Biochemist: The target is a thioesterase domain-containing protein from Corynebacterium: MDTAKEHALLLELIARAAVAPLGEHDLAELNARNVGFDRTLGLRYTRVGADGVTCELDVTEAHLQPAGIVNGGVYAALAESAASLAGMVAAGAPVVGVTNSTDFIAATGSGTLRAVATPVQLGRRTQLWSVEVTRNGKLLSRTTLRTMPART

The starting minibinder is: MSLFEEFENATTAEELRRLADELRDHPDVLAVMVAGVDSDGEFSDSPDDVIVVVVRRDDDGQVVTLTR

Structural biologist: Every structure and effect here is predicted, and none rests on measured binding.

Biochemist: Would the binder mutation P47D be a gain or a loss?

Structural biologist: A large predicted gain, making it the reference. Loop residue P47 has no stable contact and D47 only grazes target T152, which explains little. Perhaps replacing the rigid proline lets the loop resettle: binder G41 loses its backbone hydrogen bond to target H7, but E42 forms its own and meets target T3, while F43 packs against H7.

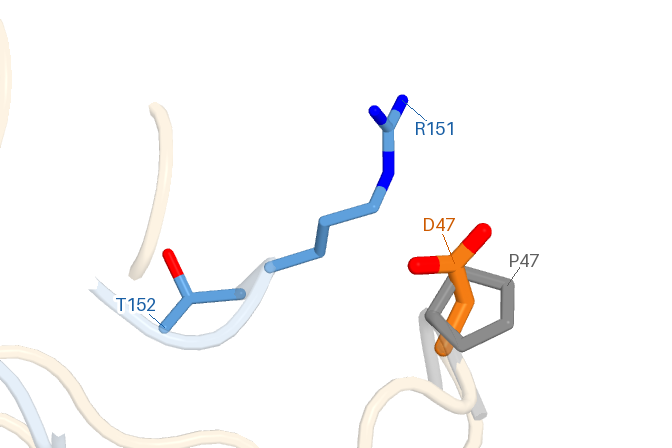
P47D near target R151 and T152, with the old side chain gray, the new one orange and target residues blue. Each close-up shows one of several predicted models, with close polar atoms joined by dashes; a bond that most other predictions lack is treated as absent in the text.

Biochemist: Does the A31M, G36Y, D45G, V55F mutant bind less well than the reference?

Structural biologist: Yes, far less well in the prediction, with no reliable placement. Binder V55 rests on target A15 and V19 in the reference, and A31 skims the same helix, so larger side chains may crowd it.

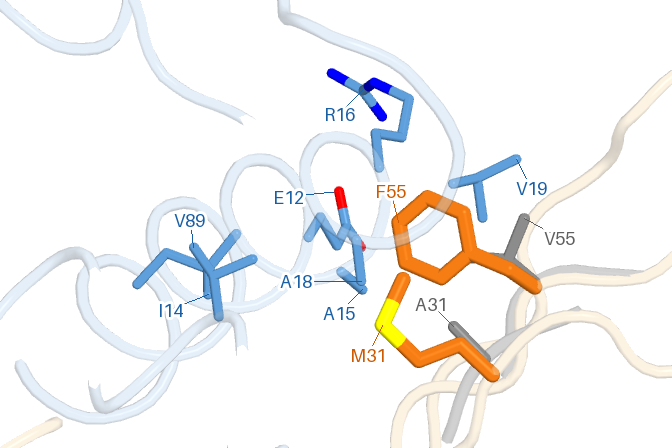
V55F and A31M, overlaid on the reference pose, near target A15, A18 and V19.

Biochemist: Is R17N, M33L, E42Q, V55S likely to strengthen binding?

Structural biologist: No, it probably weakens it greatly, and no dependable pose emerges. Binder R17 normally hydrogen-bonds to the backbone of target T152, which shorter asparagine may not reach. Serine also offers less nonpolar surface to target A15 and V19.

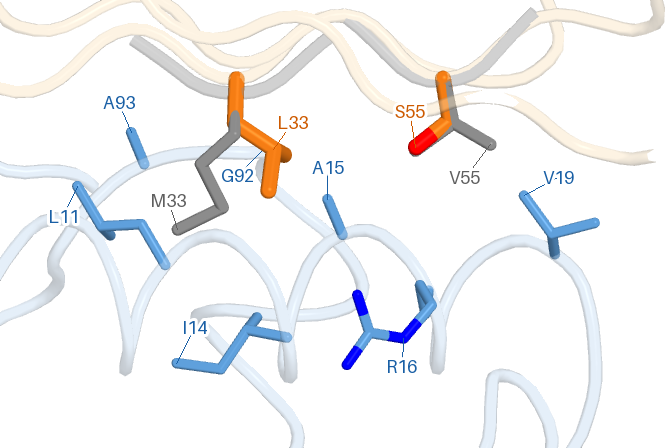
M33L and V55S, overlaid on the reference pose, near target I14, A15, V19 and G92.

Biochemist: Would you keep or drop D25R, G36L, E42G, V63Q?

Structural biologist: Keep it as the reference; predicted binding improves. Leucine gives the binder's first strand new packing against target R151 and T152, a plausible but unisolated cause. G42 gives up the hydrogen bond to target H7, and G41 recovers its own. Q63 brushes target R16 and V19, while R25 makes no lasting contact.

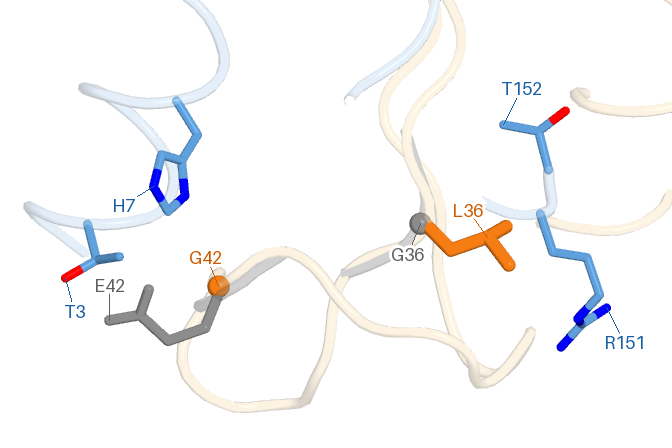
E42G and G36L with target T3, H7, R151 and T152.

Biochemist: Does V34R, L36D, D47L, T67Y raise affinity?

Structural biologist: No, predicted affinity falls sharply, and the pose is uncertain. In the reference, binder V34 and L36 lie against target T152, and charged replacements may suit that packing poorly. Tyrosine is also much bulkier than T67, which hydrogen-bonds to target E12.

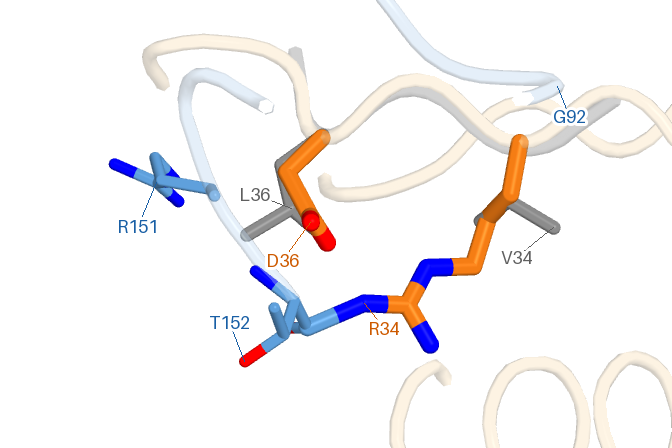
V34R and L36D with target G92, R151 and T152.

Biochemist: In the model, does M33T, L36Y, D47W, T67I tighten or loosen the complex?

Structural biologist: It loosens it greatly. Shorter T33 keeps target L11 and G92 and adds A15, but loses I14 and A93. Binder Y36 and W47 both meet target R151, yet positions 34 and 36 lose T152. Lacking a hydroxyl, I67 trades the hydrogen bond with target E12 for packing on A8.

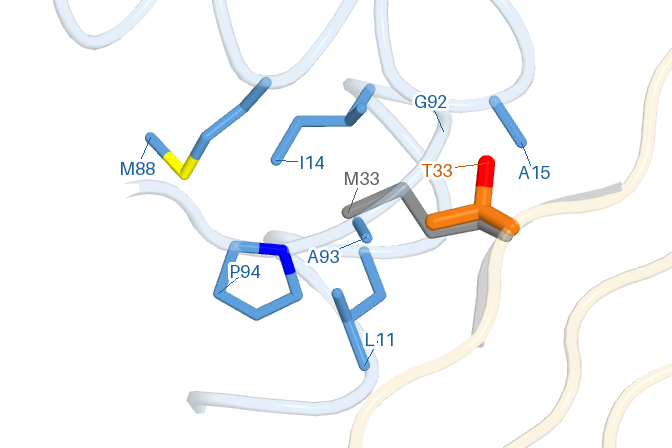
M33T with target L11, I14, A15, G92 and A93.

Biochemist: Would A31R alone be a gain or a loss?

Structural biologist: A predicted loss. Binder A31 only skims target A15, A18 and V19, whereas arginine packs against A15 and A18 and hydrogen-bonds to the backbone of V89 and A90. The added contacts don't explain the result; burying a charge may cost more than they return.

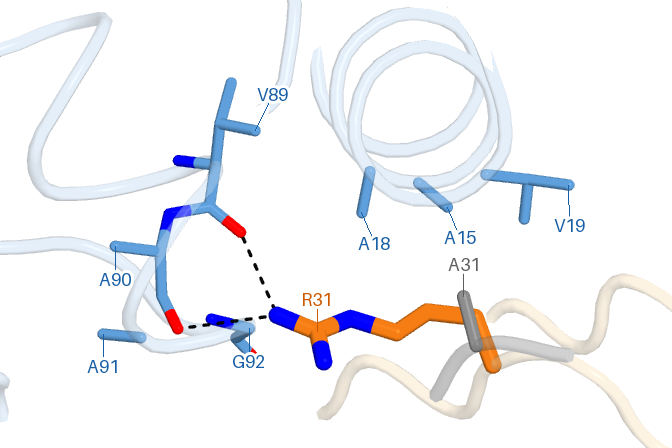
A31R with target A15, A18, V89 and A90.

Biochemist: Does A35W, L36E, G41N, V55M bind less well than the reference?

Structural biologist: Yes, far less well by prediction, with no trustworthy pose. Binder A35 sits against target L11 and P94, where tryptophan may not fit. Asparagine could also disturb the loop shape that lets G41 hydrogen-bond to target H7.

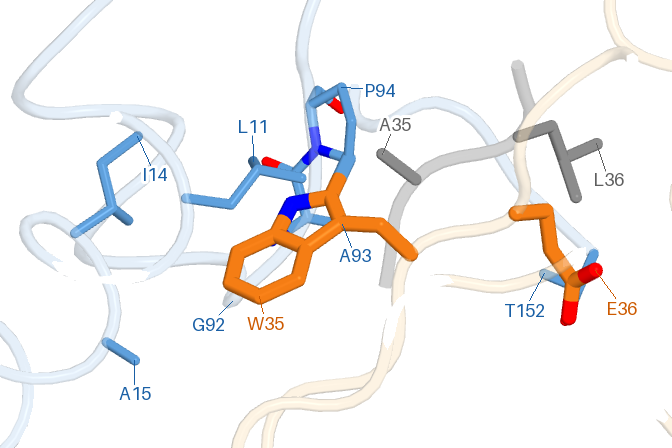
A35W and L36E with target L11, P94 and T152.

Biochemist: Is R17F, M33I, G41D, I51V likely to strengthen binding?

Structural biologist: No, it probably weakens it greatly, and the model finds no convincing placement. Phenylalanine removes a positive charge near target R151, but cannot make the arginine's hydrogen bond to target T152. Binder M33 and I51 both cover target L11, and shorter replacements may leave gaps.

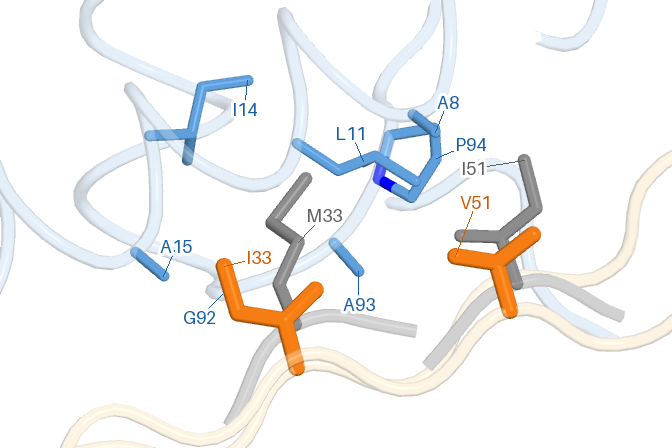
M33I and I51V with target A8, L11, I14 and G92.

Biochemist: Would you keep or drop R17E, M33P, A35Q, L36M?

Structural biologist: Drop it; predicted binding suffers badly, with no settled pose. Glutamate might complement target R151, but proline could distort the binder strand just beside the backbone hydrogen bond from V34 to target G92.

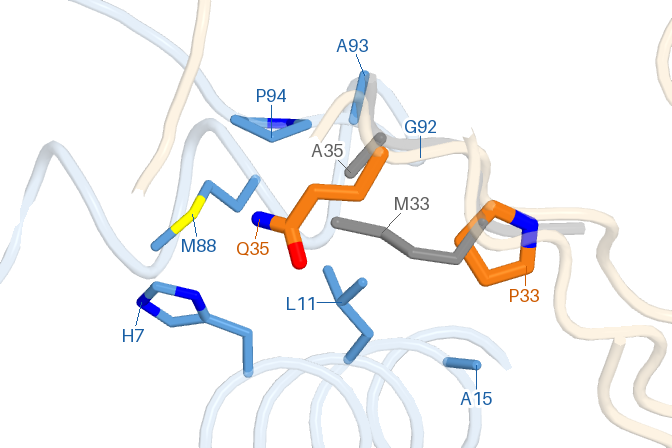
M33P and A35Q, overlaid on the reference pose, near target L11, G92 and P94.

Biochemist: Does T12S, G42S, D49N, R56Y raise affinity?

Structural biologist: Yes, predicted affinity improves, and this becomes the reference. The contacts don't say why. Binder S42 grazes target T3 and H7 as glycine does, and the other positions make no stable contact before or after.

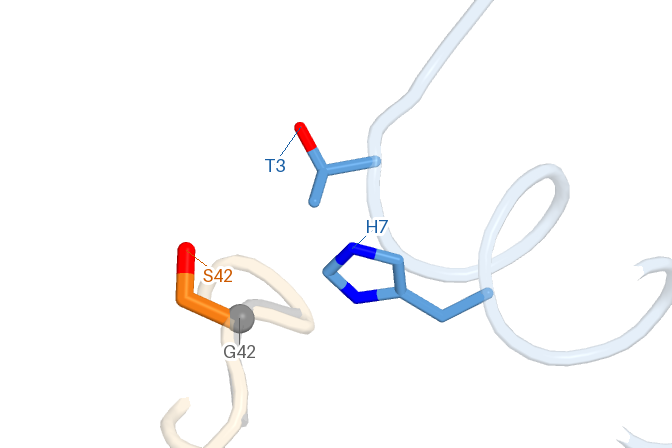
G42S with target T3 and H7.

Biochemist: In the model, does M33F, L36V, D45N, V53T tighten or loosen the complex?

Structural biologist: It loosens it greatly. F33 adds target M88 and P94 to the methionine's contacts, but more polar T53 loses target L11, as does binder A35. Smaller V36 loses target R151, and position 45 forfeits its backbone hydrogen bond there. The ring may displace its neighbours, though its effect isn't isolated.

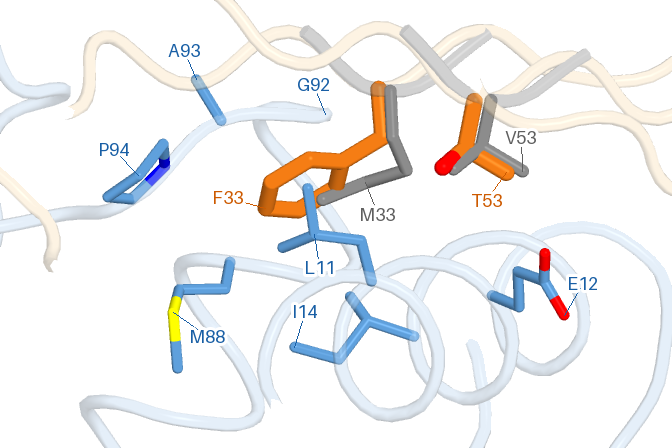
M33F and V53T with target L11, E12, M88 and P94.

Biochemist: Would A31R, A35Y, F43M, D45S be a gain or a loss?

Structural biologist: A large predicted loss. R31, already unfavorable alone, again reaches the backbone of target V89. Binder Y35 picks up target H7, while M43 loses H7 and L11, and S45 disengages. The hydrogen bonds from binder V34 to target G92 and from R17 to target T152 disappear, suggesting a shifted binder.

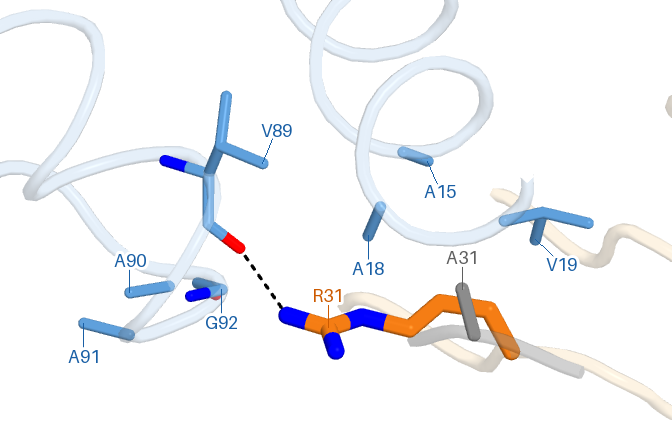
A31R with target A18 and V89.

Biochemist: Does R17K, V32F, V34F, A35E bind less well than the reference?

Structural biologist: Yes, predicted binding is far weaker. K17 keeps the charge but loses the hydrogen bond to target T152. Binder F32 only grazes target G92, as valine does, while F34 loses its backbone bond there and its packing on T152. E35 puts a charge against nonpolar target L11 and P94, probably a poor match.

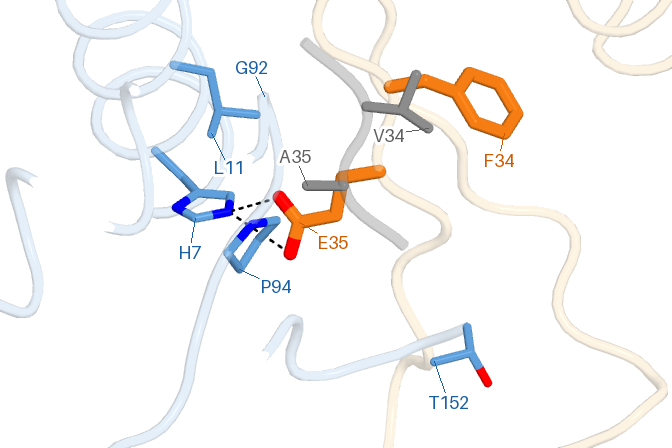
A35E and V34F with target L11, G92, P94 and T152.

Biochemist: Is D40K, S46Y, V53A, Q63E likely to strengthen binding?

Structural biologist: No, it probably weakens it greatly. None of the new side chains holds a contact. The other three originally just brush the target, but binder V53 packs against target L11, E12 and A15, so shrinking it is the likeliest cause.

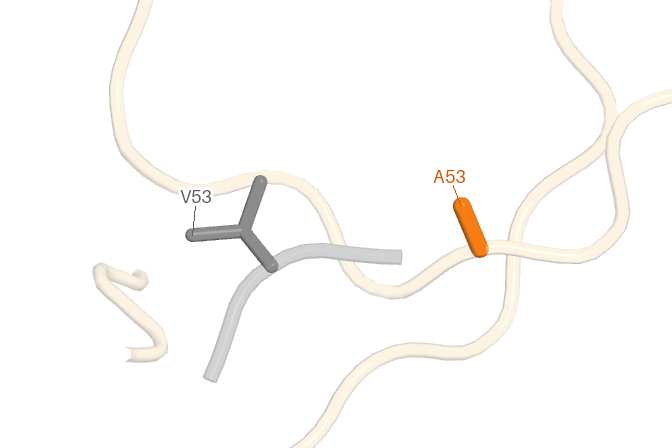
V53A, with the old binder overlaid on the new pose and no target residue close enough to draw.

Biochemist: Would you keep or drop R17Q, L30F, F43L, D47N?

Structural biologist: Drop it; predicted binding suffers badly. Binder F30 meets target V19 as leucine does, but Q17 and N47 make no stable contact. L43 keeps target P94 and loses H7 and L11, suggesting that the broad ring is needed to span them.

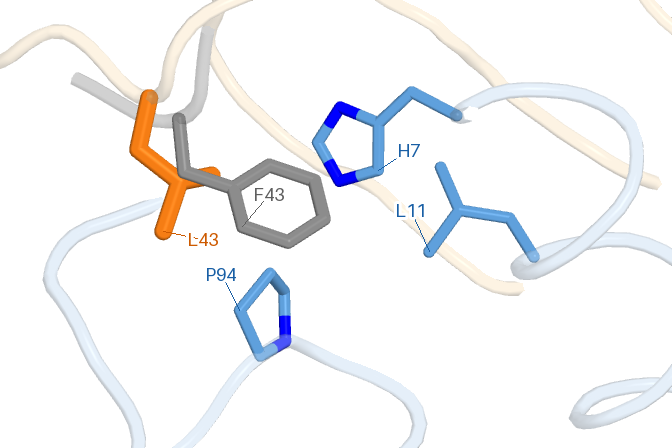
F43L with target H7, L11 and P94.

Biochemist: Which design comes out best?

Structural biologist: The one carrying T12S, D25R, G36L, E42S, P47D, D49N, R56Y and V63Q. It has a confidently modelled interface and far better predicted binding than the start: MSLFEEFENATSAEELRRLADELRRHPDVLAVMVALVDSDGSFSDSDDNVIVVVVYRDDDGQQVTLTR

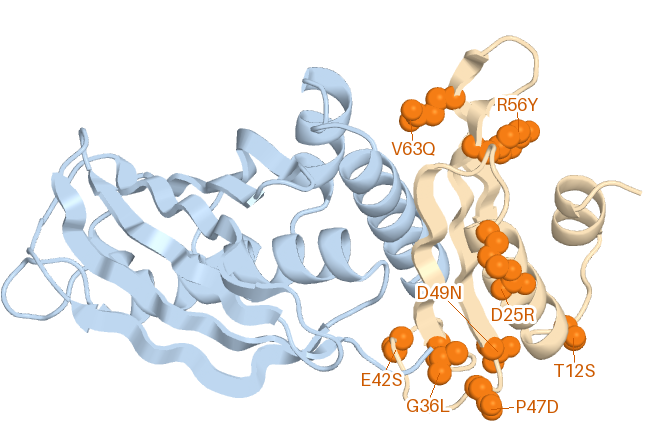
The final complex, with the target pale blue, the binder pale orange and side chains that differ from the start as orange spheres.

Biochemist: What does this target want from a binder?

Structural biologist: The predictions favor a sheet of moderately sized nonpolar side chains over target L11, I14, A15 and V19, supplied by binder L30, M33, I51, V53 and V55. Small A35 and aromatic F43 bridge target L11 and P94, and L36 covers target R151 and T152. Hydrogen bonds ring this patch: binder T67 to target E12, R17 to target T152, and the backbones of V34, G41 and D45 to target G92, H7 and R151, respectively.

The predictions disfavor arginine at binder position 31, bulk or charge at 34 and 35, shrinking 43 or 53, and replacing M33 or R17. Apart from A31R, those warnings are inferred from combined mutations. Extra contacts alone do not guarantee better predicted binding.